# Replacements in an antibody Fv against a ComEA family DNA-binding protein

Target, a bacterial ComEA family DNA-binding protein: MKRLRTFLFLALAGIHSAFGAVNLNTATVAELDSVKGIGPSKAQAIVDYRTKNGPFKSLDDLKNIKGFGDKSIARMKDELTVGPAKK

Starting Fv: VH: QVQLVQSGAEVKKPGASVKVSCKASGYTFTDDFMHWVRQAPGQGLEWMGRITFVDGSTKYAPRLQDRVTMTRDTSTSTVYMELSSLRSEDTAVYYCARLDDKDGDYWGQGTTVTVSS VL: DVVMTQSPLSLPVTLGQPASISCKSSQSLDDGDGVNYLNWFQQRPGQSPRRLIYEATSRASGVPDRFSGSGSGTDFTLKISRVEAEDVGVYYCMQDDESLLTFGQGTRLEIK

This is the structural model for those sequences.
């Protein structure tokens, strides 16, 4: 079991790549810009949107921003979150 | 009224460094980008990189990333671009710019850097 | 890096005639939702650049309607329906689809 637990640690370490998920409500414009498919203009639009309209309630709220639709949201959904993130 | 005011012209020798400042006024610090763009005499625009005011995060053009450093001082509303190991081909006008297609662009007046022996 | 290629690089035009400038990107600037992150800038002699077009087709505030942008994917065009003397300058396309911004080489427009 020792070797199997070591293997599971490596798999779990890989899974902690949730660290790479970018929170739409707390991320800086630089962090948003790091997401593939989000360049400077989209990153700024996300920050502007949440500042003016309040926090995103779901990834689907991105549709209120030009350049985001069902296809782009589906491509990015594993890299984005609106989750509360903290306790 | 947003204004971006850059430091004055510089004359440098090859191998030296230059640090150009860009002071923003009429501008409340927000989570947005400040870009640096240069233009050699008779040549096109070259994006150098960008920095954020909020956390100082930078992204640099790959061609320049080993020689360029951008910093900011939030207490003075100022960003800086430093280019090291200067060469004659670094002779250019250097611009800072806030680029926002919806809220409008603001460009500094440009800073001429001349690198000559 | 997204490479932006403009043609022509030099564009002499008779006053009052139309002008057309091509820009091609090395990869698609469309995220699959029909918005193309392609911009056109104008630089008049001795001035800072000015945005004319964003999102490939949208005119920036204060830009005359004789300027129009078209295209999608990798192929884009800036058109000036009737060139005026004040249009002399260099025109650049620029992509901001990716975090690394890139400009085209520029097209110098002159009155012949």
């Amino acid at each position: 079991m020792k070797r199997l637990r070591t293997f599971l640690f490596l798999a779990l370490a890989g899974i902690h790549s949730a660290f790479g998920a970018v929170n739409l409500n707390t991320a800086t414009v630089a962090e948003l810009d790091s997401v593939k498919g989000i360049g400077p203009s989209k990153a700024q639009a996300i920050v502007d949107y949440r500042t003016k309209n309040g926090p995103f309630k779901s990834l689907d709220d991105l549709k209120n921003i030009k350049g985001f639709g069902d296809k782009s949201i589906a491509r990015m959904k594993d890299e984005l979150t609106v989750g509360p993130a903290k306790k | 009224q947003v204004q971006l005011v850059q430091s004055g012209a510089e004359v440098k020798k090859p191998g030296a460094s230059v640090k150009v400042s860009c002071k923003a006024s009429g501008y409340t610090f927000t989570d947005d980008f400040m870009h640096w763009v240069r233009q050699a005499p008779g040549q096109g625009l070259e994006w150098m990189g960008r920095i954020t005011f909020v956390d100082g995060s930078t992204k640099y053009a790959p061609r320049l990333q080993d020689r360029v450093t951008m910093t900011r001082d939030t207490s003075t509303s100022t960003v800086y671009m430093e280019l090291s190991s200067l060469r004659s081909e670094d002779t250019a006008v250097y611009y800072c710019a806030r680029l926002d297609d919806k809220d409008g662009d603001y460009w500094g007046q440009g800073t001429t850097v001349t690198v000559s022996s | 890096d997204v490479v932006m290629t403009q043609s022509p690089l030099s564009l002499p035009v008779t006053l009052g005639q139309p002008a057309s400038i091509s820009c091609k990107s090395s990869q698609s600037l469309d995220d699959g939702d029909g918005v193309n992150y392609l911009n056109w800038f104008q630089q008049r002699p001795g001035q800072s650049p000015r945005r004319l077009i964003y999102e490939a087709t949208s005119r920036a505030s204060g830009v005359p309607d004789r300027f129009s942008g078209s295209g999608s994917g990798t192929d884009f065009t800036l058109k000036i329906s009737r060139v005026e003397a004040e249009d002399v300058g260099v025109y650049y396309c620029m992509q901001d689809d990716e975090s690394l911004l890139t400009f085209g080489q520029g097209t110098r427009l002159e009155i012949k």

The site spans helices and loops. It includes a small nonpolar patch (V29, A30, P40), polar side chains (T28, S41, Q44, S72), acids (E31, D33, D48) and bases (K42, K66, K71, R75).

Target residues carry no prefix, while H: and L: mark the binder's heavy and light chains, each numbered sequentially. All structures and outcomes here are model predictions, and experiments might show otherwise. The starting design has no reliably predicted position on the target.

## L:D33→L

This CDR-L1 candidate is predicted to bind less strongly than the starting design. Leucine exchanges a negative charge for a hydrophobic branch, but neither design is placed reliably enough for contacts to explain the result.

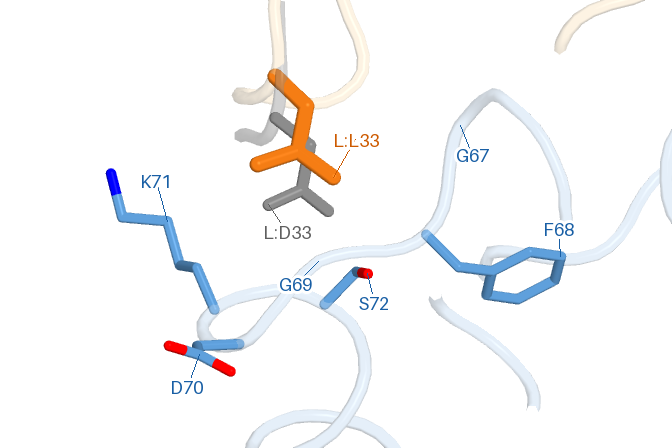
L:D33→L near target G69, D70 and S72, with the old side chain gray, the new one orange and target residues blue. In every panel, a dashed line is a polar contact in that particular model; the description keeps to bonds found in a majority of the models.

## L:D31→Y

The binder bearing L:D31→Y is expected to stick worse than the starting design. An aromatic ring replaces another CDR-L1 acid, and the binding position remains unresolved.

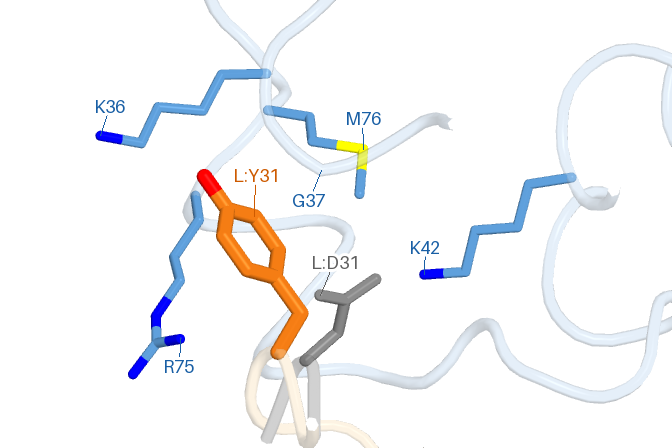
L:D31→Y with target K36, K42 and R75.

## L:S99→Y

With L:S99→Y in place, predicted binding is weaker than at the start. Tyrosine keeps a hydroxyl in CDR-L3 but adds considerable bulk. Without a dependable complex, the cause stays open.

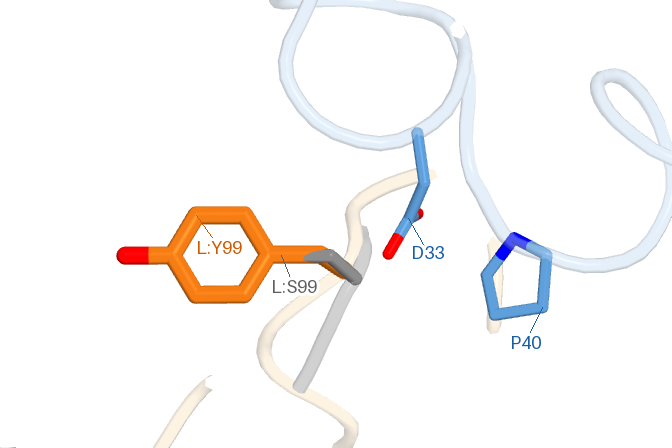
L:S99→Y with target D33 and P40.

## L:L101→Y

This candidate is computed to bind less strongly than the starting design. A longer, more polar side chain replaces a CDR-L3 leucine, and again there are no trustworthy contacts to compare.

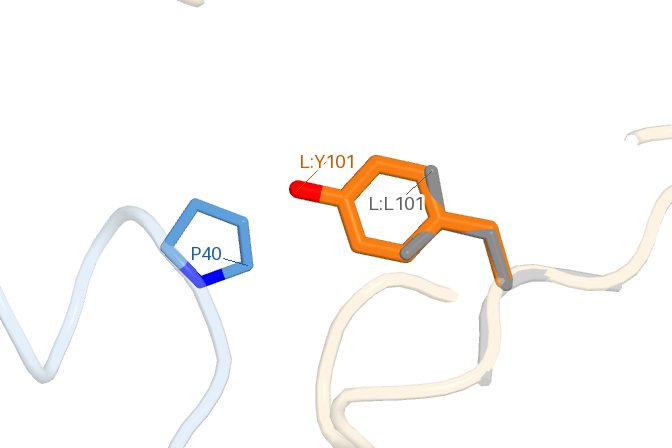
L:L101→Y with target P40, the old binder laid onto the new pose.

## H:R50→L

The binder bearing H:R50→L sticks worse in the model than the starting design. CDR-H2 loses a positive charge and a hydrogen-bond donor, and the Fv still finds no clear position.

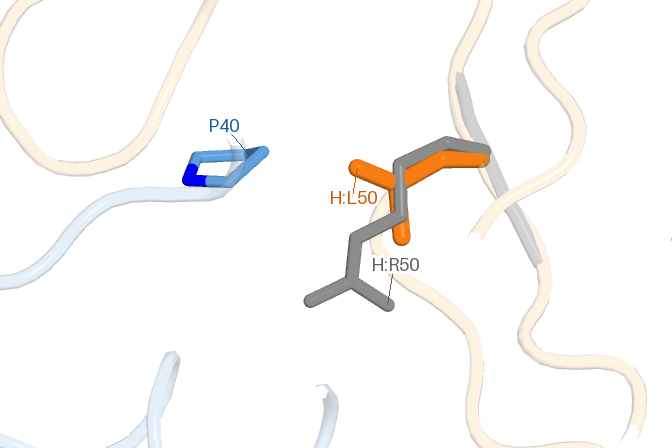
H:R50→L with target P40, the old binder laid onto the new pose.

## L:D96→S

With L:D96→S in place, the binder is predicted to bind better than the starting design. The complex now has a credible arrangement, in which L:S96 of CDR-L3 hydrogen-bonds to S41. A small, neutral side chain probably suits this spot better than a carboxylate, which is costly to remove from water. The replacement is carried forward.

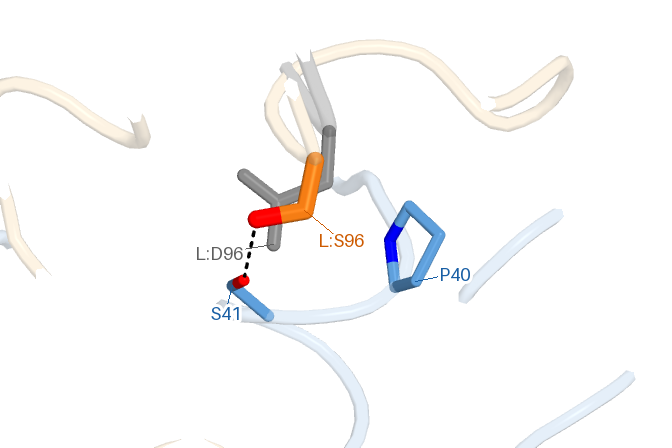
L:D96→S with target P40 and S41.

## L:Y37→W

This candidate is predicted to bind less strongly than the best design so far. L:Y37 in CDR-L1 rests against S41 and K42, whereas with tryptophan the placement becomes uncertain. The larger ring system may fit that surface poorly, so tyrosine stays.

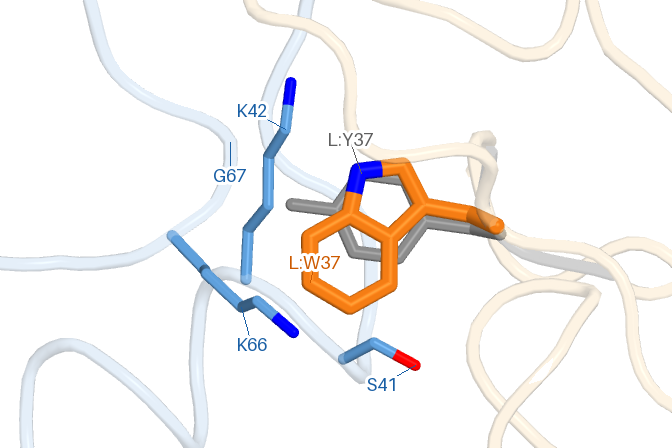
L:Y37→W with target S41, K42, K66 and G67.

## H:D100→N

The binder bearing H:D100→N is expected to stick better than the best design so far. The CDR-H3 aspartate lies against Q44 but also close to the negative D48. Asparagine, nearly the same shape, instead hydrogen-bonds to D48. The likely benefit is that a repulsion becomes an attraction. The replacement is kept.

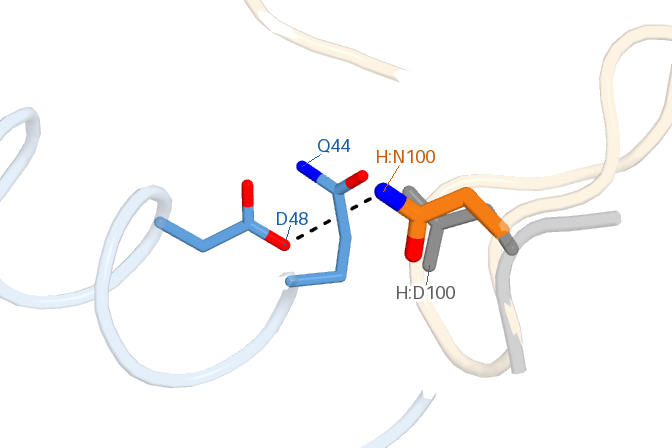
H:D100→N with target Q44 and D48.

## H:D31→L

With H:D31→L in place, predicted binding is about the same as for the best design so far. The CDR-H1 aspartate touches T28 and V29, hydrogen-bonds to the V29 backbone, and bonds through its own backbone to Q44. Leucine contacts V47 instead, while H:F33 gains contact with A30 and H:V54 with T28. New packing seems to offset lost hydrogen bonds, and aspartate is retained.

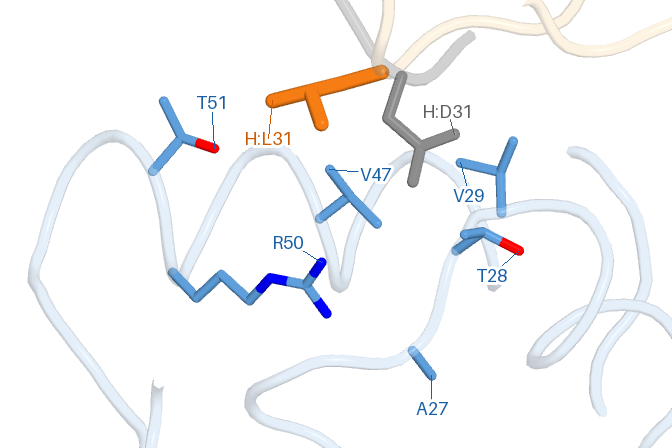
H:D31→L with target T28, V29 and V47.

## L:G32→D

This candidate is computed to bind about as strongly as the best design so far. The CDR-L1 glycine only grazes K71 and R75, whereas aspartate forms a salt bridge with R75. The bridge may merely repay the cost of shedding water or restricting the loop. Glycine stays.

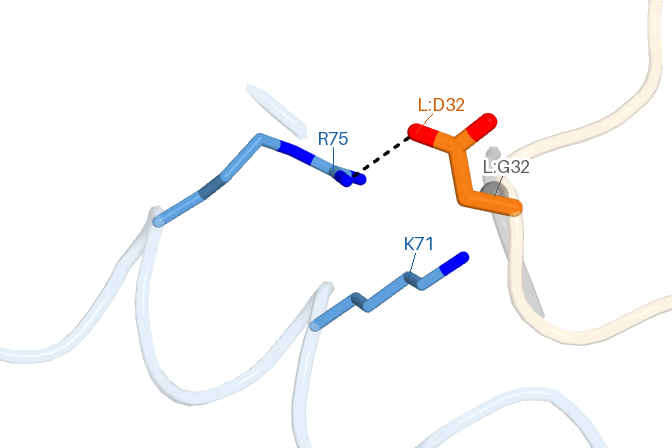
L:G32→D with target K71 and R75.

## H:D32→Y

The binder bearing H:D32→Y sticks better in the model than the best design so far. Aspartate at this CDR-H1 position scarcely reaches V29 and Q44, while tyrosine lies against Q44. The broader contact plausibly outweighs a side effect, the new proximity of H:D103 to the similarly charged D48. The replacement is carried forward.

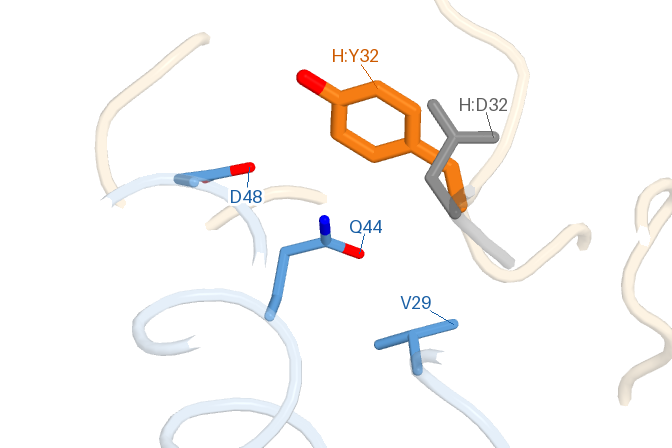
H:D32→Y with target V29, Q44 and D48.

## L:D97→E

With L:D97→E in place, expected binding roughly matches that of the best design so far. Either acid in CDR-L3 only brushes G39 and P40, so the extra methylene appears to add nothing. Aspartate stays.

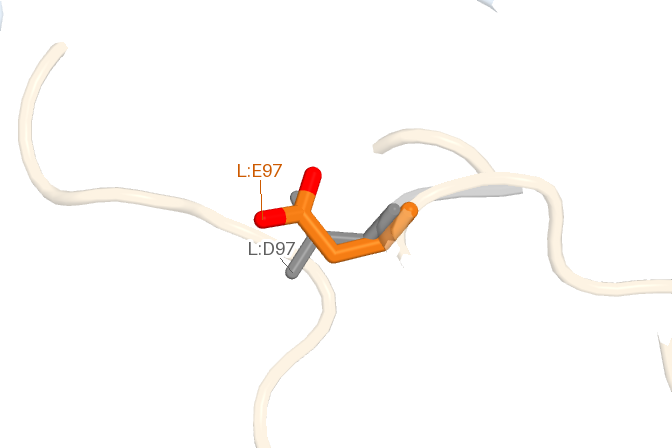
L:D97→E, with no target residue near enough to draw.

## L:S99→D

This candidate is predicted to bind far less strongly than the best design so far. L:S99 hydrogen-bonds to both the backbone and side chain of target D33, and with aspartate the complex is no longer well defined. Repulsion between the two acids is a likely cause. Since tyrosine also fares worse in the starting design, the position seems to prefer something both small and neutral. Serine stays.

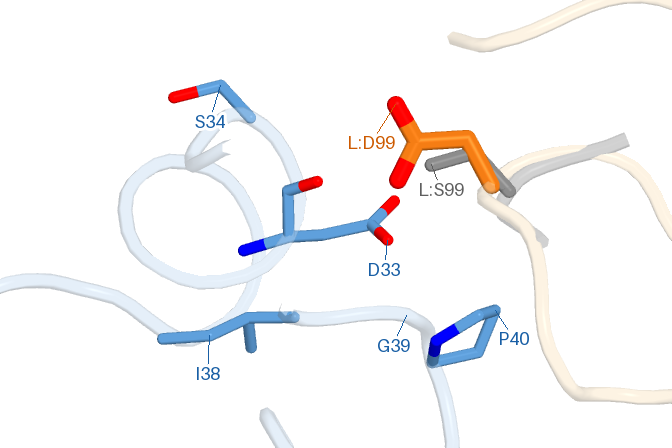
L:S99→D with target D33, S34 and P40, the candidate laid onto the earlier pose.

## H:F29→I

The binder bearing H:F29→I is expected to stick better than the best design so far. Neither residue makes a consistent target contact. Nearby, H:D31 gains contact with V47 but leaves T28 and V29, losing its hydrogen bond to the V29 backbone, and L:D31 gains packing against K42. The smaller side chain may let CDR-H1 settle differently, although these contacts do not clearly explain the gain. The replacement is kept.

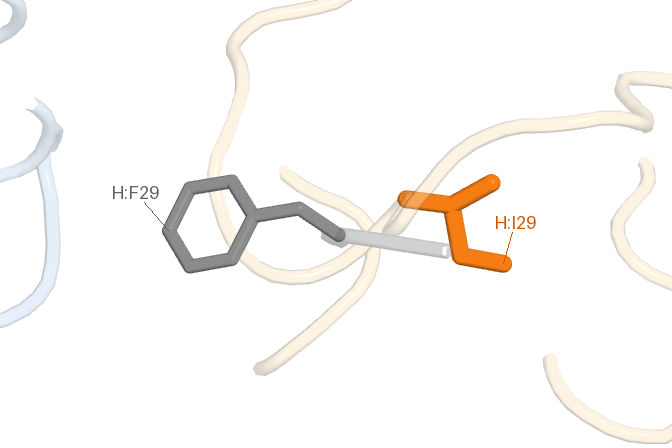
H:F29→I, the old binder laid onto the new pose, with no target residue near enough to draw.

## H:F33→V

With H:F33→V in place, predicted binding is far worse than for the best design so far. The CDR-H1 phenylalanine covers V29, A30, D33 and P40, and with valine the Fv has no dependable position. Valine is hydrophobic too, but probably too short to span this patch. Phenylalanine stays.

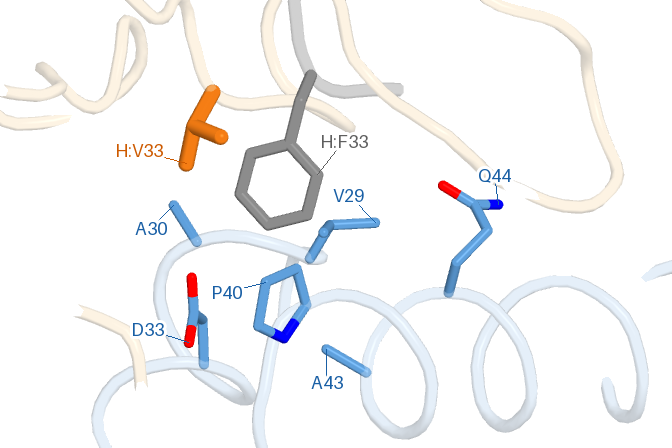
H:F33→V with target V29, A30, D33 and P40.

## L:Y37→N

This candidate is computed to bind far less strongly than the best design so far. Asparagine keeps the contact with S41 but loses K42, and the hydrogen bond from H:D101 to S41 also disappears. Together with the tryptophan result, this suggests a need for tyrosine's particular size and shape, and tyrosine is retained.

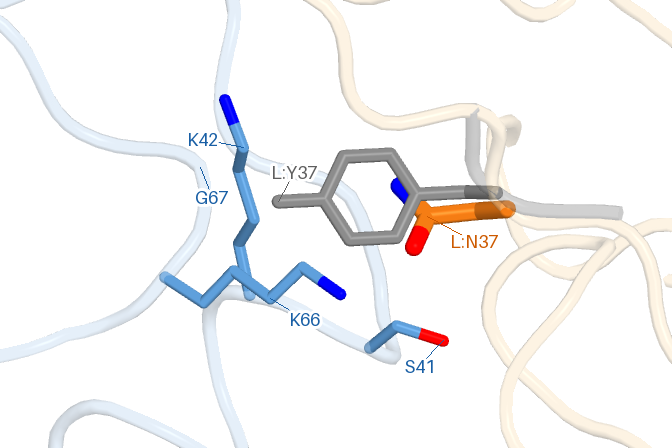
L:Y37→N with target S41, K42, K66 and G67.

## The design with L:D96→S, H:D100→N, H:D32→Y and H:F29→I

The best design overall carries these four replacements. It is predicted to bind far better than the start, with a confidently modelled interface.

Final Fv: VH: QVQLVQSGAEVKKPGASVKVSCKASGYTITDYFMHWVRQAPGQGLEWMGRITFVDGSTKYAPRLQDRVTMTRDTSTSTVYMELSSLRSEDTAVYYCARLNDKDGDYWGQGTTVTVSS VL: DVVMTQSPLSLPVTLGQPASISCKSSQSLDDGDGVNYLNWFQQRPGQSPRRLIYEATSRASGVPDRFSGSGSGTDFTLKISRVEAEDVGVYYCMQSDESLLTFGQGTRLEIK

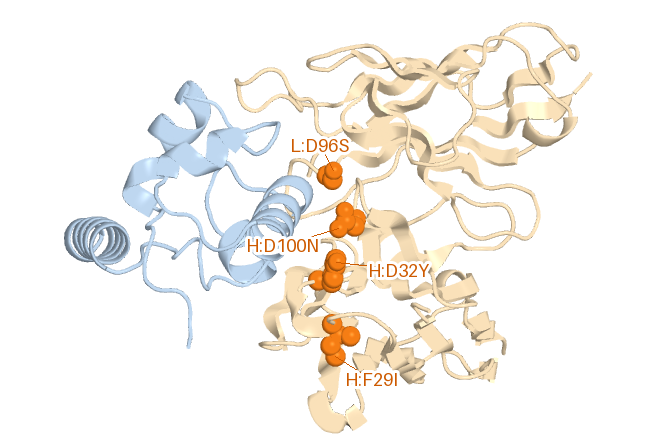
The whole final complex, with the target pale blue, the binder pale orange and side chains that differ from the start as orange spheres.

## What this target wants from a binder

The predictions favor aromatic rings at three places: H:F33 over V29, A30 and P40, L:Y37 against S41 and K42, and H:Y32 against Q44. They also favor leucine over tyrosine at L:101, beside P40, and isoleucine over phenylalanine at H:29, which seems to act indirectly.

Compact, neutral hydrogen-bonding groups are preferred at L:S96 opposite S41, L:S99 opposite D33, and H:N100 opposite D48. Aspartate fares worse at all three.

Charge suits positions with a complementary partner. In the final model H:R50 pairs with D33, L:D31 with K42, and the untested L:E55 with K66, while L:D33 hydrogen-bonds to S72. An added salt bridge from L:32 to R75, however, brings no clear predicted gain.

The predictions argue against placing acids beside D33 or D48, shrinking H:F33, resizing L:Y37, enlarging L:S99, or exchanging H:R50, L:D31 or L:D33 for bulky uncharged side chains.